Scientist: What is the target, and where does the binder sit?

Colleague: It is a phage protein from Clostridia, possibly a single domain. An 80-residue minibinder pairs a strand with the edge of its sheet and lays a helix against the neighbouring helices.

Scientist: Here is the target: MNIVDVFTKSITNDEIEHKYEYRITKSNIEIYNYGVNNDVQSYGIEIERKDILNGKTINLERDSVYNISPHRHKVQQLTKLLYDNEVSPINAIEILGDYVDEYIIDFDNVLKEISIG

And the starting binder: QSPLRRGYELLRIAIRLAERARENGLRVLEFVFDPFEGELELELEPAGIDEEEAARIIDELIEEAEREARELGRELDVTV

Folding the sequences together gives this model.
Amino acid sequence: MNIVDVFTKSITNDEIEHKYEYRITKSNIEIYNYGVNNDVQSYGIEIERKDILNGKTINLERDSVYNISPHRHKVQQLTKLLYDNEVSPINAIEILGDYVDEYIIDFDNVLKEISIG
Amino acid sequence: QSPLRRGYELLRIAIRLAERARENGLRVLEFVFDPFEGELELELEPAGIDEEEAARIIDELIEEAEREARELGRELDVTV
Repeated sequence: MNIVDVFTKSITNDEIEHKYEYRITKSNIEIYNYGVNNDVQSYGIEIERKDILNGKTINLERDSVYNISPHRHKVQQLTKLLYDNEVSPINAIEILGDYVDEYIIDFDNVLKEISIG
Repeated sequence: QSPLRRGYELLRIAIRLAERARENGLRVLEFVFDPFEGELELELEPAGIDEEEAARIIDELIEEAEREARELGRELDVTV
């Protein structure tokens, strides 16, 4: 698993800086389909928030869902949505759950194409 | 018969587990889910409860999540 993009944003409230990182991950997954092992490149999202007070990190949260879609551009669009709306790690996992169900077809299509070829 | 279809059903259970943990005085510091393997890794911290109570709550929540997965005919492997 490798990080292939990072988007960073900071927001300060009451002298506490909330530093967000939205990371796109890339993985190779092996899928056994009709006795054949197929390698599929897949993309996921990792979200981290650091809370910084007076130059010191006072809190760190990190949440990840790997293997959301085989299509990088779809995960990039989703990552941008999270970034643009300053979505916290807690809220991001719930939002990702809604999109994960939508994107399952992409994996089915990739597996179907491999089966035919 | 995509193995990934099974993993996405498990994500809903994993999200509910994390929500219930937060409702029961735990902070979720790390939530790592792999839908392909059906694996959930959590890092939890007590937030206003003692560690003995936290351990009991964690055990109960894991048992419930794994039962929910089995009721769907699935397996969810939870590690804390």

Colleague: All structures and outcomes here are computed, with no experiment to confirm them. Each mutant is made from, and compared with, the incumbent, the best design so far.

Scientist: What does F to Y at binder position 31 do?

Colleague: It comes out behind in the prediction. Phenylalanine touches target D63 and I93 while its backbone pairs with R62 and S64. The mutant cannot be placed reliably, so the added hydroxyl's role is unclear.

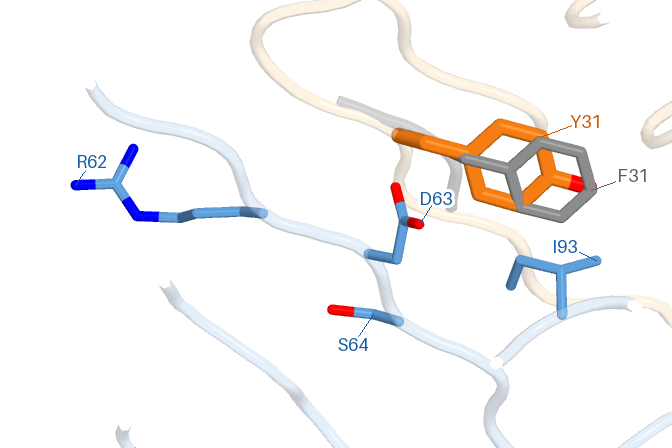
F to Y at position 31, old side chain gray and new orange, with target R62, D63, S64 and I93 in blue. Here and below, any dashes link polar atoms that lie close in one sampled model; a bond that most other predictions lack is treated as absent in the text.

Scientist: And E to P at position 30?

Colleague: Predicted affinity decreases. Glutamate forms a salt bridge with target R62, and the mutant's placement is uncertain. Proline lacks the charge and may distort the pairing strand.

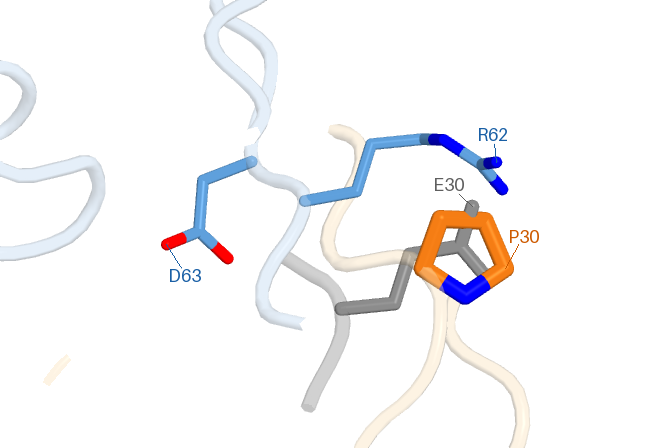
E to P at position 30, with target R62 and D63.

Scientist: What about L to F at position 11, R to A at 27 and F to M at 33?

Colleague: Predicted binding holds level, so the incumbent stays. Binder F11 adds target I93, L96 and G97 to its contacts, and binder M33 preserves strand pairing. Salt bridges to target E61 and D101 disappear, so gains and losses may cancel.

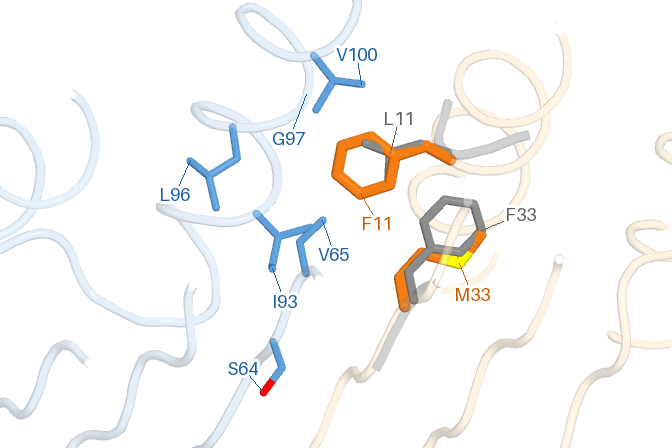
L to F at position 11 and F to M at 33, with target S64, V65, I93, L96, G97 and V100.

Scientist: E to Q at position 30?

Colleague: The prediction hardly moves. A hydrogen bond replaces the salt bridge to target R62, suggesting that the charge is dispensable.

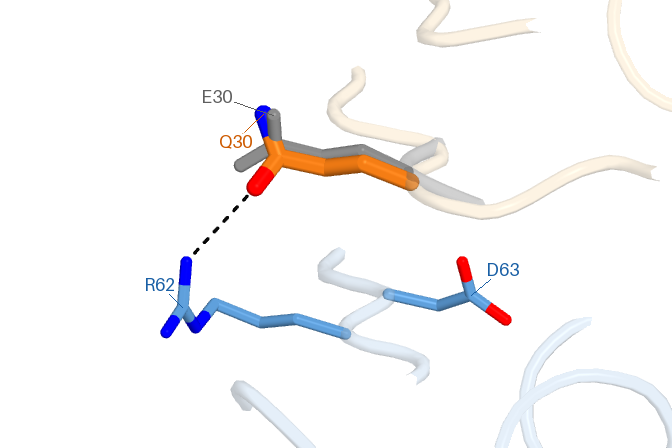
E to Q at position 30, with target R62 and D63.

Scientist: P to L at position 35?

Colleague: Predicted affinity increases greatly, making this the incumbent. In this loop, proline touches only target N67. Leucine also reaches V65, I68 and V100, and forms a backbone hydrogen bond with Y66. Its nonpolar reach and backbone NH, which proline lacks, probably outweigh the loss of binder L11's packing and R12's salt bridge.

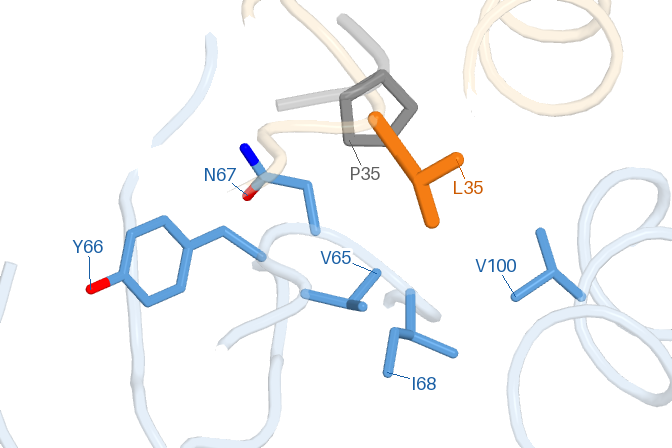
P to L at position 35, with target V65, Y66, N67, I68 and V100.

Scientist: F to D at position 33?

Colleague: That is expected to hurt badly. Backbone bonds to target S64 and Y66 persist, so the contacts don't explain it. Perhaps the charged group is costly to bury.

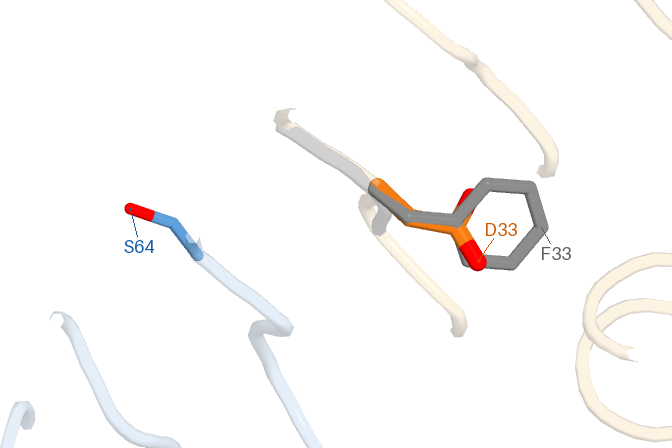
F to D at position 33, with target S64.

Scientist: L to M at position 4?

Colleague: It comes out far ahead in the prediction and is carried forward. Both residues rest against target F107 from the binder's first helix, leaving the gain unexplained, though flexible methionine may fit more comfortably.

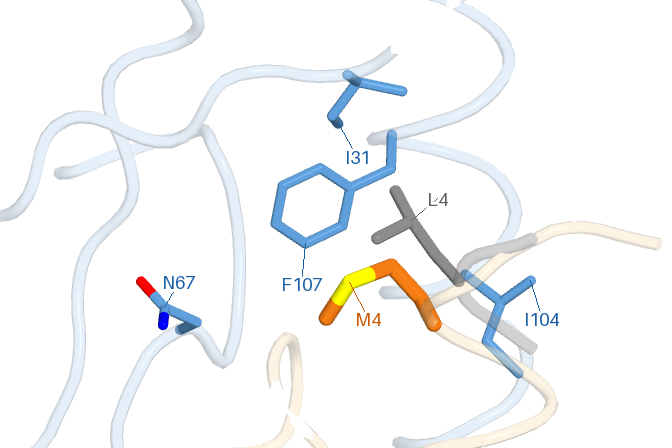
L to M at position 4, with target I31, N67, I104 and F107.

Scientist: F to Y at position 31, on this incumbent?

Colleague: It is predicted to weaken binding. Tyrosine keeps the strand pairing and gains contact with target I93, but a backbone hydrogen bond to target D63 disappears, which may cost more in this setting.

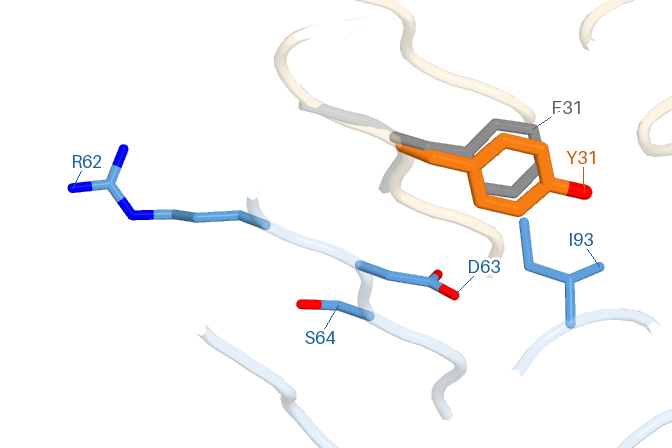
F to Y at position 31, with target R62, D63, S64 and I93.

Scientist: Y to R at position 8?

Colleague: Predicted affinity is about the same. This helix position gives up a hydrogen bond to target I68's backbone and packing against Y103 and I104. A new salt bridge to target D101 may compensate.

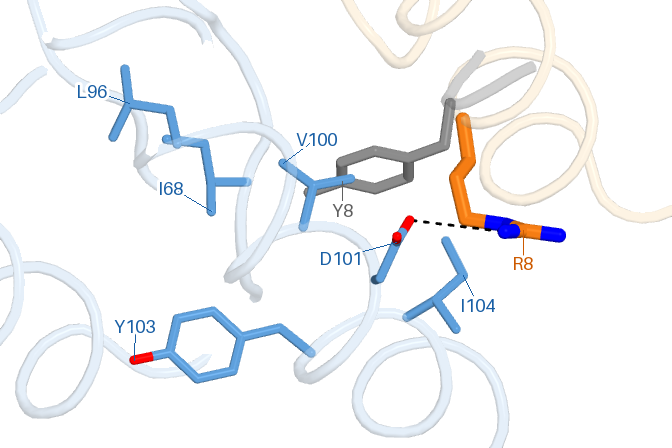
Y to R at position 8, with target I68, V100, D101, Y103 and I104.

Scientist: M to L at position 4, V to A at 28 and F to L at 36?

Colleague: This mutant falls far behind in the prediction, with no dependable binding arrangement. In the incumbent, M4 meets target F107, V28 grazes target E61, and F36 covers target I29, I31 and N67. Undoing the methionine mutation plausibly contributes, but the effects cannot be separated.

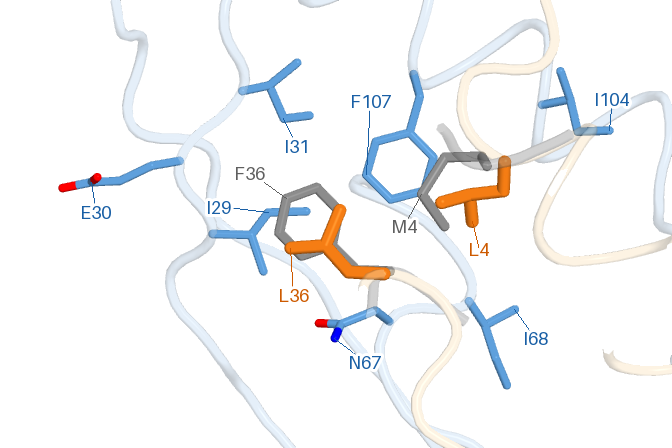
F to L at position 36 and M to L at 4, laid onto the earlier design's pose, with target I29, I31, N67 and F107.

Scientist: E to N at position 19?

Colleague: It ties in the prediction. Glutamate on the binder helix lies near the like-charged target E94, whereas asparagine hydrogen-bonds to it. That repulsion apparently costs little.

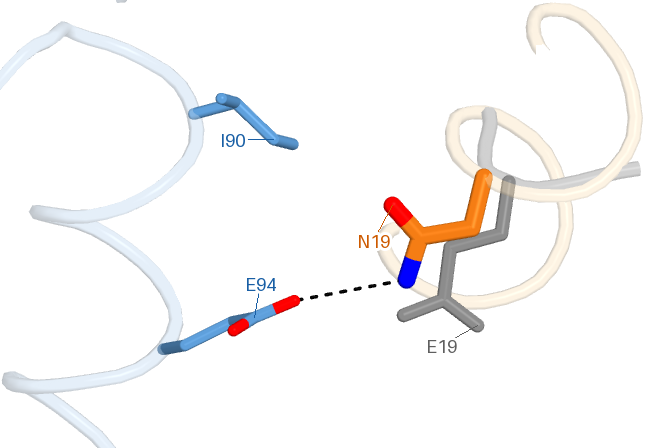
E to N at position 19, with target I90 and E94.

Scientist: V to Q at position 32?

Colleague: Little change in binding is expected. Valine lies against target S64 and Y66, while glutamine touches and hydrogen-bonds to Y66, seemingly an even trade for this strand position.

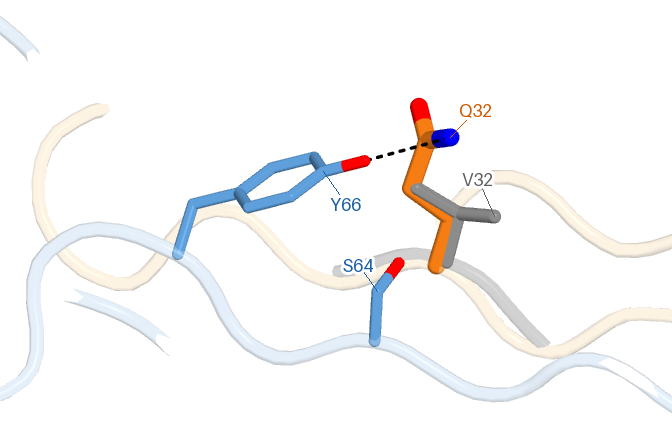
V to Q at position 32, with target S64 and Y66.

Scientist: F to D at position 36?

Colleague: Predicted affinity decreases sharply, and the complex becomes uncertain. The loop loses the ring that covers target I29 and I31, and a small charged group probably suits that greasy patch poorly.

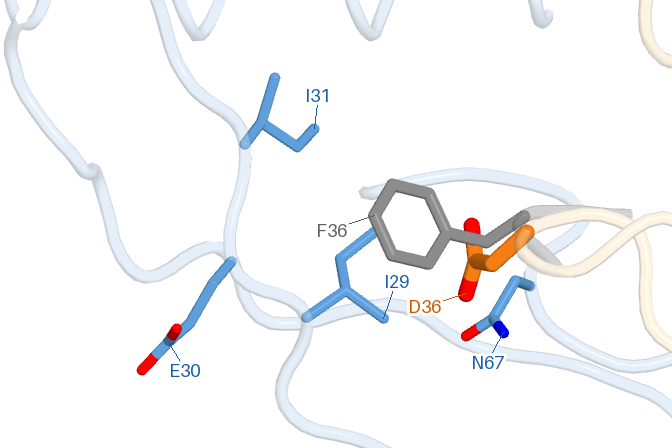
F to D at position 36, laid onto the earlier design's pose, with target I29, E30, I31 and N67.

Scientist: Y to H at position 8?

Colleague: The prediction is essentially unchanged. Histidine still touches target V100 and I104, and hydrogen-bonds to the backbone of V100 instead of I68, so the smaller ring seems an adequate substitute.

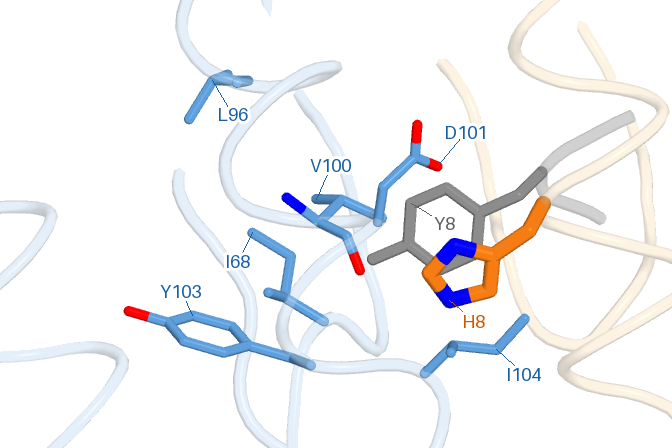
Y to H at position 8, with target I68, V100, Y103 and I104.

Scientist: Y to R at position 8, L to F at 11 and F to Y at 31?

Colleague: Together they are predicted to strengthen binding, and all three enter the incumbent. Binder R8 forms a salt bridge with target D101. Where leucine only brushes the target, F11 lies against target V65, L96, G97 and V100. Binder Y31 exchanges target D63 for I93. Fuller packing may help, but no mutation earns sole credit: earlier, arginine alone is neutral, tyrosine alone is unfavorable, and F11 belongs to a neutral combination.

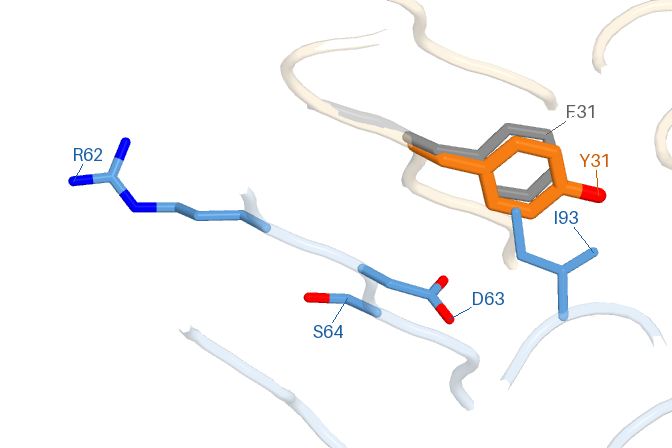
F to Y at position 31, with target R62, D63, S64 and I93.

Scientist: L to S at position 35?

Colleague: This is predicted to weaken binding severely, and the mutant has no trustworthy placement. Small, polar serine presumably cannot replace leucine against target V65, I68 and V100. Since serine also has a backbone NH, the side chain appears to matter.

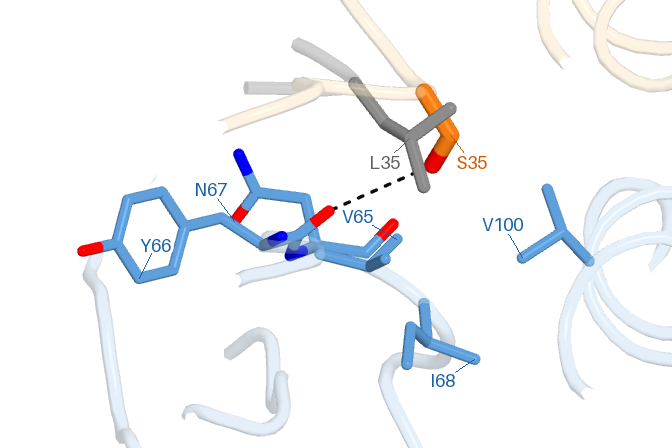
L to S at position 35, with target V65, Y66, N67, I68 and V100.

Scientist: I to L at position 15, V to A at 28 and F to L at 33?

Colleague: They are expected to hurt greatly. Binder L15 still touches target I93, A28 loses marginal contacts, and L33 keeps the strand pairing while touching target V65. Binder P3 and M4 lose target I31 and N67, respectively. These modest shifts hardly explain the drop, so the binder's own packing may be disturbed.

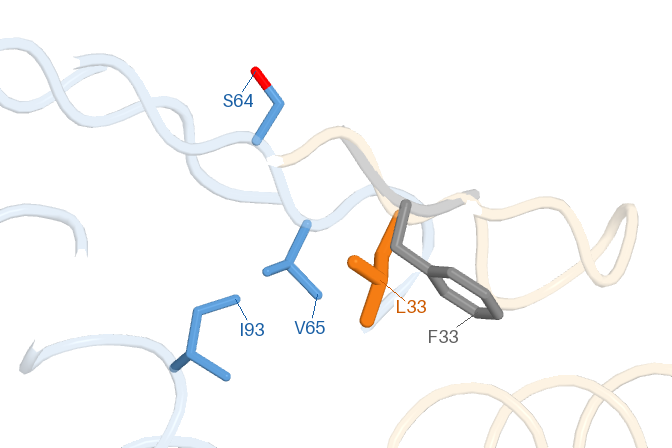
F to L at position 33, with target S64, V65 and I93.

Scientist: Which design is best overall?

Colleague: The one carrying M4, R8, F11, Y31 and L35. It comes out far ahead of the start in the prediction, with a confidently modelled interface: QSPMRRGRELFRIAIRLAERARENGLRVLEYVFDLFEGELELELEPAGIDEEEAARIIDELIEEAEREARELGRELDVTV

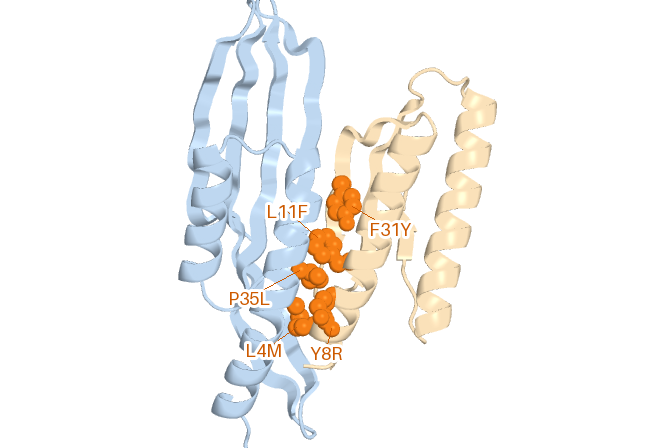
The final complex, target pale blue and binder pale orange, with side chains that differ from the start as orange spheres.

Scientist: So what does this target want from a binder?

Colleague: The predictions favor a binder strand, residues 29 to 33, whose backbone pairs with target R62, S64 and Y66, followed by a hydrophobic loop. There, leucine at 35 reaches target V65, I68 and V100, and phenylalanine at 36 covers target I29. On the binder helix they favor methionine at 4 beside target F107. They also favor R8 facing target D101 and F11 against target L96 and V100, in combination with binder Y31.

Binder positions 19, 30 and 32 tolerate neutral polar side chains. The predictions argue against proline at 30 or 35, serine at 35, aspartate at 33 or 36, and tyrosine at 31 introduced alone.